User: An aspartate on a target loop sits among arginines and aromatic rings from my 66-residue minibinder. The target is a peptidase M15C domain-containing protein, possibly just one domain of it.

Target sequence: MKNPAKLPLPRMEANNRAAPEGDQPERAVPPDGDKYAAELRGVIDRSFLLSERHKGQHNRADRSRGHPTLLEFERKLIKRFAKLGVPMFAHCVYRDDVEQQRLYVKGLSKAKPGQSAHNHGFAVDIVHGTKAWDLTRKQWDLVGHIGKEVAASMGVQVVWGGDWSFYDPAHWELANWRDIGRSL

Starting binder: MKKSKSEEELQEDFNDVALVIVFNLFRLLSLTDDPEKRATYRAMLKILASLSPEVEEYQGPAYFEQ

Predicted complex (target, then binder):
């Protein structure tokens, strides 16, 4: 069993049970010599992280209809990357039915209007500020690992598009978004 | 009865096709280690952005500034 134990969380007891507010927030910082150390170095860009261009990138996504849990996940994920020096931003959150239809008929999405988590504000696409989607497979694996750690710290189940057969590694969504839409 | 498409409508059709190519170029970049193929895919991304403001906005101008 070799799951993410290689990216240690020194505060194991500080998982969701330990309440996030009083804890030291260094749970997702990879240690030196970690499995992802080379990948992390390849995506750090501290000067761009502080740039006005990167600040403006955070305005790209339409969050007006984002579910509060999804938006908190995005915020924590982006902040975690920023603490590591990695300038990530949300490229998309909400997408209306017209845009979804356009993507569907062009083969860019497998979901019909109303059938994408983006249509209901339950998904976010997270990309790199200077590399966009141009990350290596191993660099995307680092993104996936960090996102899953953030979700675990929140006690939230997410789905990462990097685990799909239709590989979509920027994509994150709430795992039960169809049930949330029904207001169980 | 149908009219030929205006230049603006043709540009919009081009932008849609270009975005499909862009999505696939980024997927190819994530799967390939061959430096010549990677350089070619990045050159194609640059060309598509130069031909379409929508594609440039989608990729992000910072992507081409290094």
């Amino acid at each position: 069993m070799k799951n993410p134990a290689k990216l240690p969380l020194p505060r194991m007891e500080a998982n969701n049970r330990a309440a996030p507010e009083g804890d030291q927030p260094e749970r997702a910082v990879p240690p030196d010599g970690d499995k992802y150390a080379a990948e992390l170095r390849g995506v750090i860009d501290r000067s761009f992280l502080l740039s006005e261009r990167h600040k403006g990138q955070h305005n790209r996504a339409d969050r007006s209809r984002g579910h509060p849990t999804l938006l908190e996940f995005e915020r924590k994920l982006i902040k975690r990357f920023a603490k590591l020096g990695v300038p990530m931003f949300a490229h998309c959150v909400y997408r209306d039915d017209v845009e979804q239809q356009r993507l569907y008929v062009k083969g860019l999405s497998k979901a019909k209007p109303g059938q994408s988590a983006h249509n209901h504000g339950f998904a976010v696409d997270i990309v790199h500020g200077t590399k966009a989607w141009d990350l290596t497979r191993k660099q995307w694996d680092l993104v996936g690992h960090i996102g899953k750690e953030v979700a675990a710290s929140m006690g939230v189940q997410v789905v990462w598009g990097g685990d799909w057969s239709f590989y979509d590694p920027a994509h994150w969504e709430l795992a039960n978004w169809r049930d949330i839409g029904r207001s169980l | 009865m149908k009219k030929s498409k205006s230049e603006e409508e043709l540009q919009e059709d081009f932008n849609d096709v270009a975005l499909v190519i862009v999505f696939n170029l980024f997927r190819l970049l994530s799967l390939t280690d061959d430096p010549e193929k990677r350089a070619t895919y990045r050159a194609m991304l640059k060309i598509l952005a130069s031909l379409s403001p929508e594609v440039e906005e989608y990729q992000g101008p910072a992507y081409f500034e290094q």

How do the two meet?

Model: All structures and binding outcomes here come from computation, not measurement. That aspartate is the target's Asp134, which forms salt bridges with binder Arg38 and Arg42 and a hydrogen bond with binder Tyr63. Nearby, binder rings lie against target Trp133, while acidic binder residues pair with target Arg53, Arg60, Arg102 and Lys106.

User: What happens with Tyr63 to Phe, in the binder's fourth helix?

Model: Predicted binding is greatly reduced, so the starting design remains the current lead. Tyr63 rests on target Lys131 and Asp134 and hydrogen-bonds to the latter, whereas the Phe candidate has no reliable bound arrangement. Only the hydroxyl is removed, which suggests that its hydrogen bond helps anchor the binder.

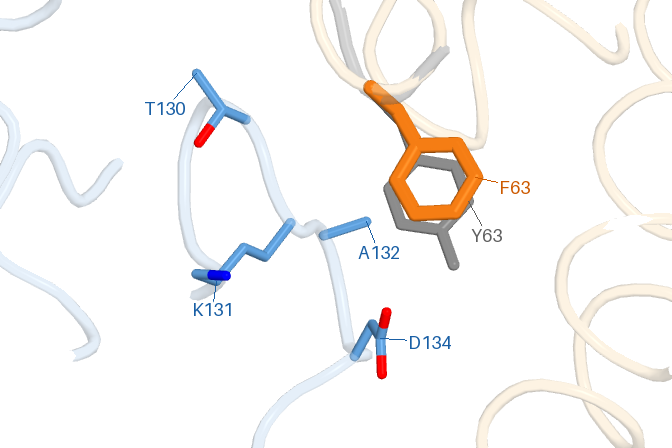
Tyr63 to Phe near target Lys131 and Asp134, with the old side chain gray, the new one orange and target residues blue. Dashes in these pictures mark polar contacts in a single prediction; only those that persist from model to model count as bonds in the text.

User: What about Asp13 to Glu, Leu31 to Asp and Tyr58 to Phe together?

Model: This candidate is predicted to bind more tightly and becomes the current lead. In the first helix, Leu31 only grazes target Arg137, but Asp31 forms a salt bridge with it. In the third, Phe58 keeps tyrosine's packing on target His91 and Trp133 and its backbone hydrogen bond to His91. Position 13 has no lasting contact either way. The new charge pair is a plausible cause, though no substitution is tested alone.

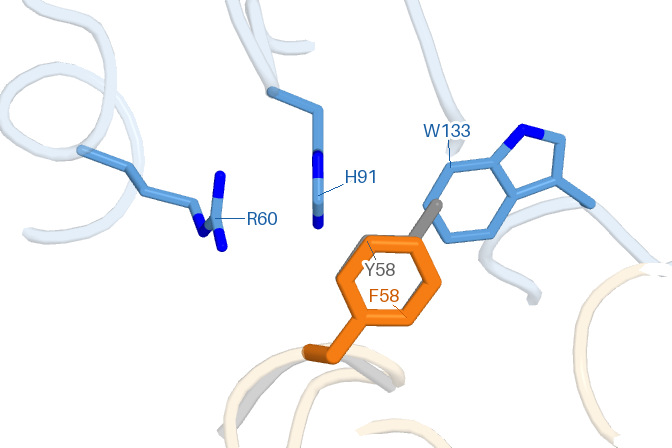
Tyr58 to Phe beside target Arg60, His91 and Trp133.

User: And Val20 to Ser, in the first helix?

Model: Predicted binding is essentially unchanged, and the lead keeps Val20. Serine touches target Leu108 just as valine does, so this contact apparently tolerates a small polar side chain.

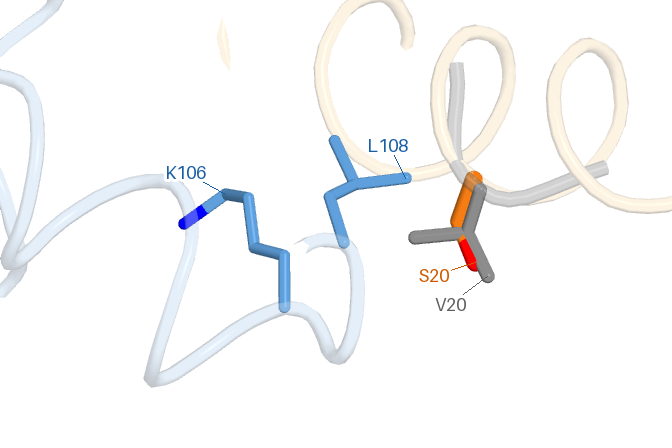
Val20 to Ser with target Lys106 and Leu108.

User: How does Arg42 to Tyr fare, in the second helix?

Model: It is predicted to bind far more weakly, and Arg42 stays. Arginine forms a salt bridge with target Asp134; with tyrosine, the binder cannot be placed with any certainty. A neutral ring probably cannot replace a positive charge facing that carboxylate.

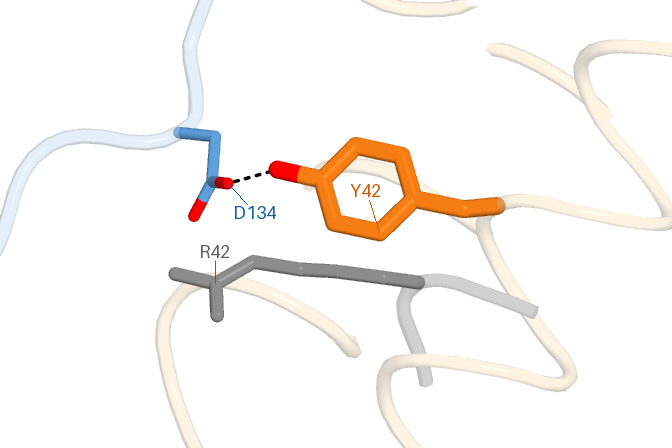
Arg42 to Tyr near target Asp134.

User: Suppose Glu57 to Gln, Phe58 to Leu and Tyr63 to Phe are combined.

Model: Predicted binding is sharply reduced, and the current lead stands. No dependable complex emerges. The substitutions remove the charge Glu57 pairs with target Arg60, the ring lying on target His91 and Trp133, and the hydroxyl bonded to target Asp134. Phe63 alone is very damaging in the starting design, so it could account for this without the other two.

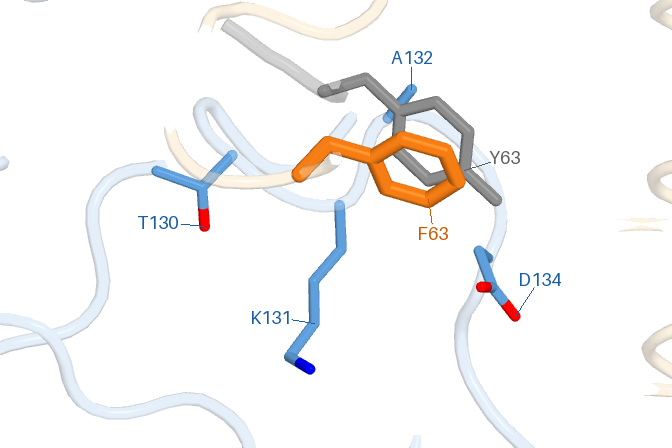
Tyr63 to Phe with target Thr130, Lys131, Ala132 and Asp134.

User: What of Leu19 to Lys, Phe23 to Met and Arg42 to Ala?

Model: The candidate is predicted to bind much more weakly and is set aside. Ala42 loses the salt bridge to target Asp134, and Lys19 loses leucine's faint touch on target Leu108. Met23 reaches target Trp133, whereas Phe23 has no consistent contact in this lead. The missing arginine is the likeliest cause, in keeping with the Tyr42 result, but the effects are not separated.

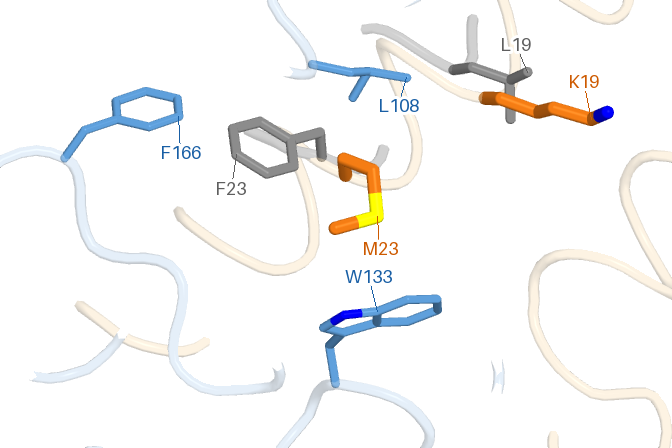
Phe23 to Met and Leu19 to Lys near target Leu108, Trp133 and Phe166.

User: What does Ser30 to Met do, in the first helix?

Model: It leaves predicted binding about the same, so it is not carried forward. Serine just brushes target Leu135, Arg137 and Tyr167, while methionine lies against target Trp133, Tyr167 and Pro169. The added packing brings no evident benefit, and the contacts do not show why.

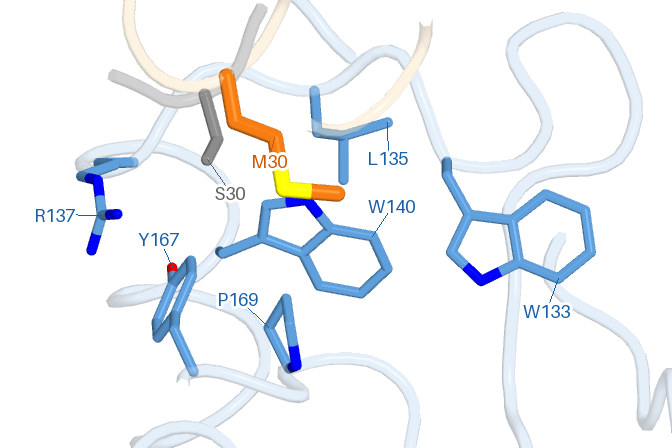
Ser30 to Met among target Trp133, Arg137, Tyr167 and Pro169.

User: And Ser30 to Ala?

Model: Predicted binding is improved, making this the current lead. In place of serine's glancing contacts, the backbone of Ala30 hydrogen-bonds to the backbone of target Arg137. Binder Tyr63 also gains packing on target Ala132. Alanine is small and favors helices, so it may let the backbones settle together in a way that neither serine nor the longer methionine does.

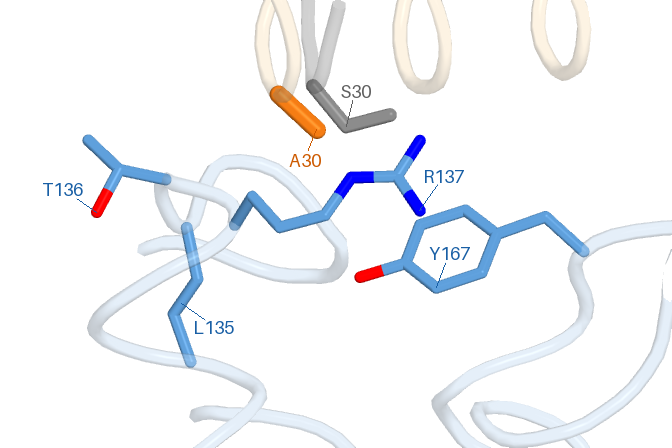
Ser30 to Ala beside target Leu135, Thr136, Arg137 and Tyr167.

User: How about Phe23 to Trp, Leu29 to Ser and Ala62 to Asp?

Model: This combination is predicted to bind far more weakly, and none of it is kept. In the current lead, Phe23 sits against target Leu108 and Trp133, Leu29 skims target Asp134, and Ala62, in the fourth helix, rests on target Phe48. The candidate has no credible docked position, so its contacts cannot show which substitution is responsible.

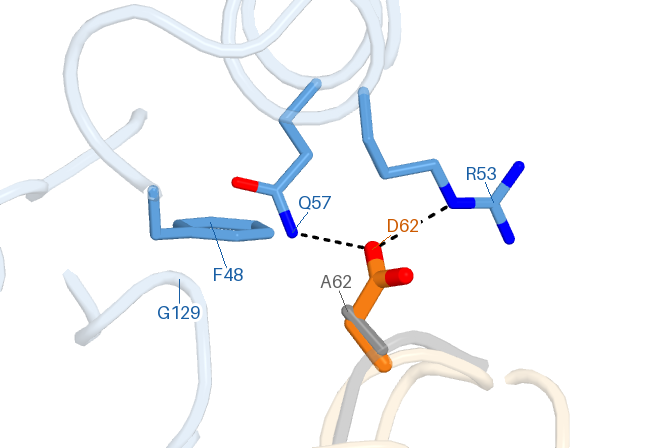
Ala62 to Asp near target Phe48, Arg53 and Gln57.

User: What comes of Leu19 to Val, in the first helix?

Model: Predicted binding is reduced, so Leu19 stays. Valine sits more fully against target Leu108 than leucine does, and binder Glu12 gains a salt bridge with target Arg102, but binder Val20 loses its packing on target Lys106. The contacts give no clear explanation; valine's lower preference for helices may contribute.

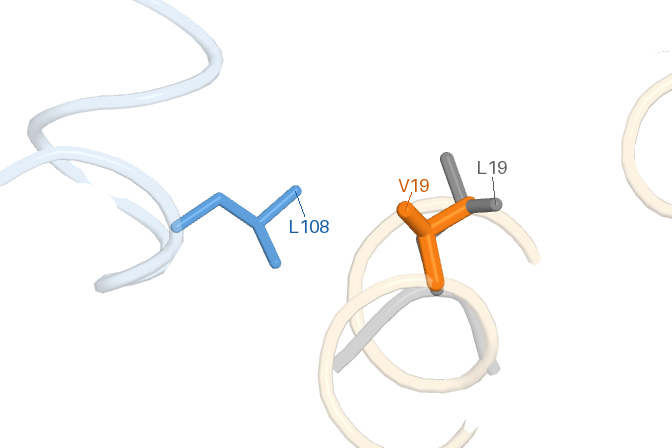
Leu19 to Val next to target Leu108.

User: And Phe23 to Trp by itself?

Model: The candidate is predicted to bind more weakly, and the lead is retained. Tryptophan keeps phenylalanine's contacts with target Leu108 and Trp133 and extends to target Asp168. Meanwhile, target Ala132 gains contact with binder Phe26 and loses it with binder Tyr63. The larger ring may shift the binder slightly, at a cost in this sequence.

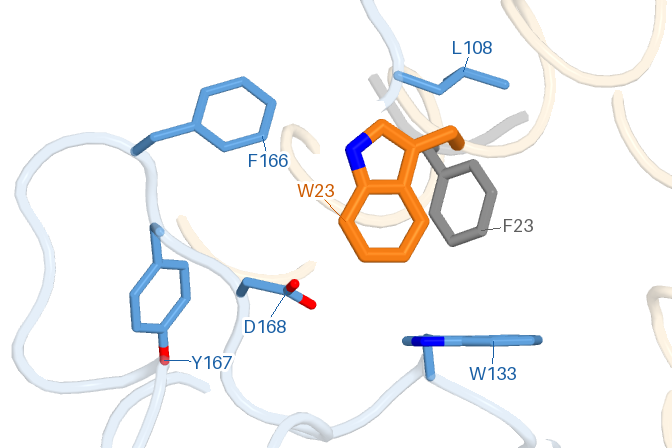
Phe23 to Trp among target Leu108, Trp133, Phe166 and Asp168.

User: What happens with Leu19 to Phe, Glu57 to Gln and Tyr63 to Arg?

Model: Predicted binding is heavily reduced, and the current lead holds. In the lead, Leu19 grazes target Leu108, Glu57 pairs with target Arg60, and Tyr63 lies along the target loop from Thr130 to Asp134, hydrogen-bonding to Asp134. The candidate finds no trustworthy placement. Arginine could in principle pair with the aspartate, but may lack tyrosine's fit against the loop. The other substitutions may share the blame.

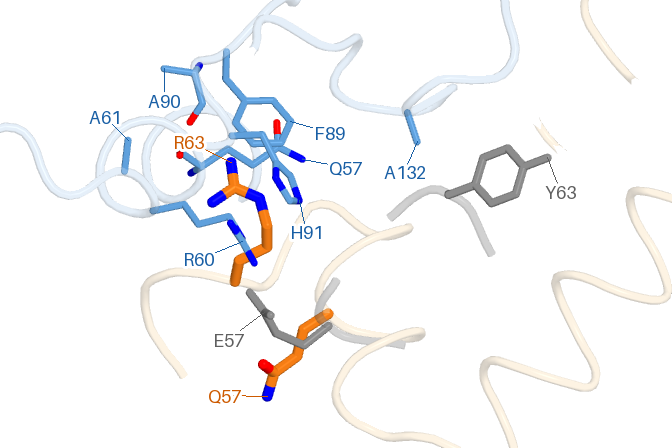
Tyr63 to Arg and Glu57 to Gln, overlaid on the lead's pose, with target Arg60, His91 and Ala132.

User: What about Glu12 to Lys, Phe26 to Leu and Phe58 to Leu?

Model: Together they are predicted to bind more weakly and are dropped. Lys12 gives up glutamate's marginal contact with target Arg102. Leu26, in the first helix, still touches target Trp133 and Asp134. Leu58 keeps the Trp133 contact and the backbone bond to target His91, but no longer packs on His91. Elsewhere, binder Gln66 gains a hydrogen bond to the backbone of target Thr130, and binder Tyr63 leaves target Ala132. Flat rings may cover this surface better than leucines, though the charge reversal could also matter.

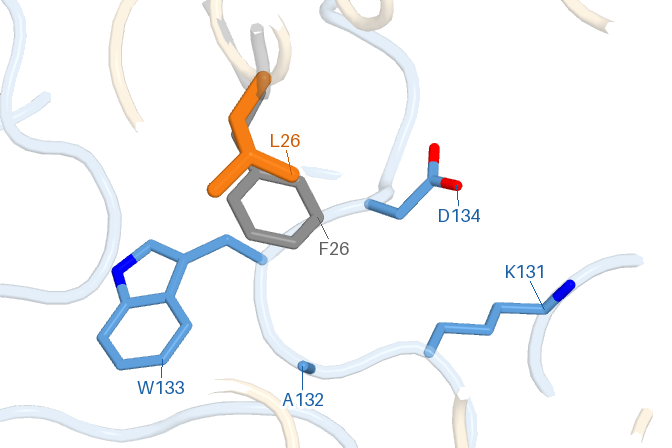
Phe26 to Leu beside target Ala132, Trp133 and Asp134.

User: And Phe23 to Trp, Gln59 to Val and Ala62 to Asp?

Model: Predicted binding is improved, and this candidate becomes the current lead. Asp62 keeps alanine's contact with target Phe48 while adding a salt bridge to target Arg53 and a hydrogen bond to target Gln57. Trp23 again adds target Asp168 to its contacts. In the third helix, Val59 only skims target Ala132 and Trp133, as glutamine does.

Since Trp23 alone is unfavorable, the gain probably depends on its companions, most plausibly Asp62. The earlier candidate with Trp23 and Asp62 has Ser29 and Gln59, so either losing Leu29 is costly or Val59 helps more than its contacts suggest.

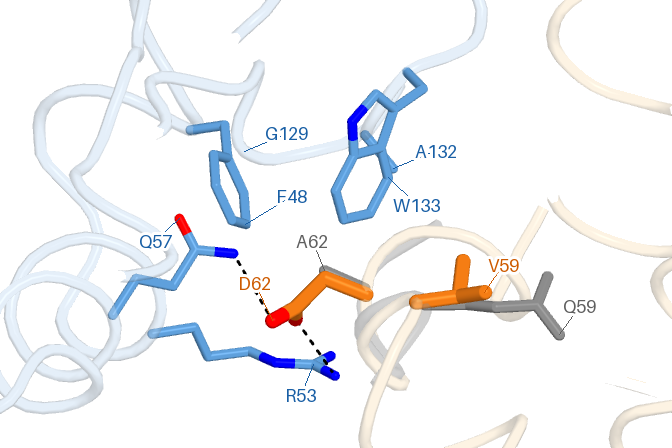
Ala62 to Asp and Gln59 to Val with target Phe48, Arg53, Gln57 and Trp133.

User: What do Leu10 to Arg, Asn15 to Asp and Ile47 to Glu do?

Model: Predicted binding is effectively unchanged, so the lead stays as it is. These positions, in the first and second helices, make no sustained target contact before or after, which probably explains why charges are tolerated there.

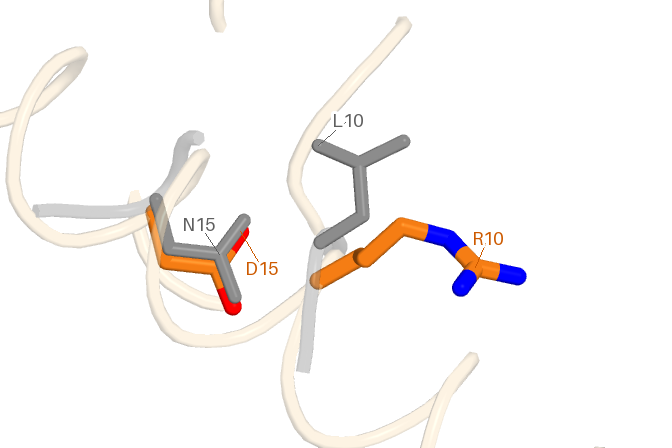
Asn15 to Asp and Leu10 to Arg, with no target residue close enough to be drawn.

User: Which design comes out best overall?

Model: The current lead, which is predicted to bind far more tightly than the start. It carries Asp13 to Glu, Phe23 to Trp, Ser30 to Ala, Leu31 to Asp, Tyr58 to Phe, Gln59 to Val and Ala62 to Asp.

Final binder: MKKSKSEEELQEEFNDVALVIVWNLFRLLADTDDPEKRATYRAMLKILASLSPEVEEFVGPDYFEQ

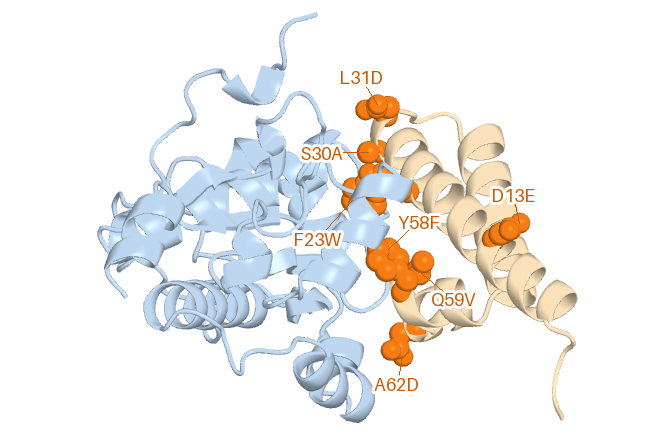
The whole final complex, with the target pale blue, the binder pale orange and side chains that differ from the start as orange spheres.

User: So what does this target want from a binder?

Model: The predictions most clearly favor keeping binder Arg42 and Tyr63 on target Asp134, one supplying a positive charge and the other a hydroxyl on a well-seated ring. Binder Arg38 joins them, though it is never varied. Around target Trp133, they lean toward aromatic rings at binder positions 26 and 58, and beside target Arg137 they favor alanine at position 30.

They also favor acids facing the target's basic residues: binder Asp31 at Arg137 and binder Asp62 at Arg53, although both arrive with other substitutions. Binder Asp16, Glu54, Glu57 and Glu65 make similar pairs, none tested in isolation.

The predictions argue against replacing binder Arg42 or Tyr63, putting valine at position 19 or adding Trp23 alone, and they suggest caution with Leu29. Extra contact is not enough by itself, as Met30 shows. Binder positions 10, 15, 20 and 47 appear to leave room for variation.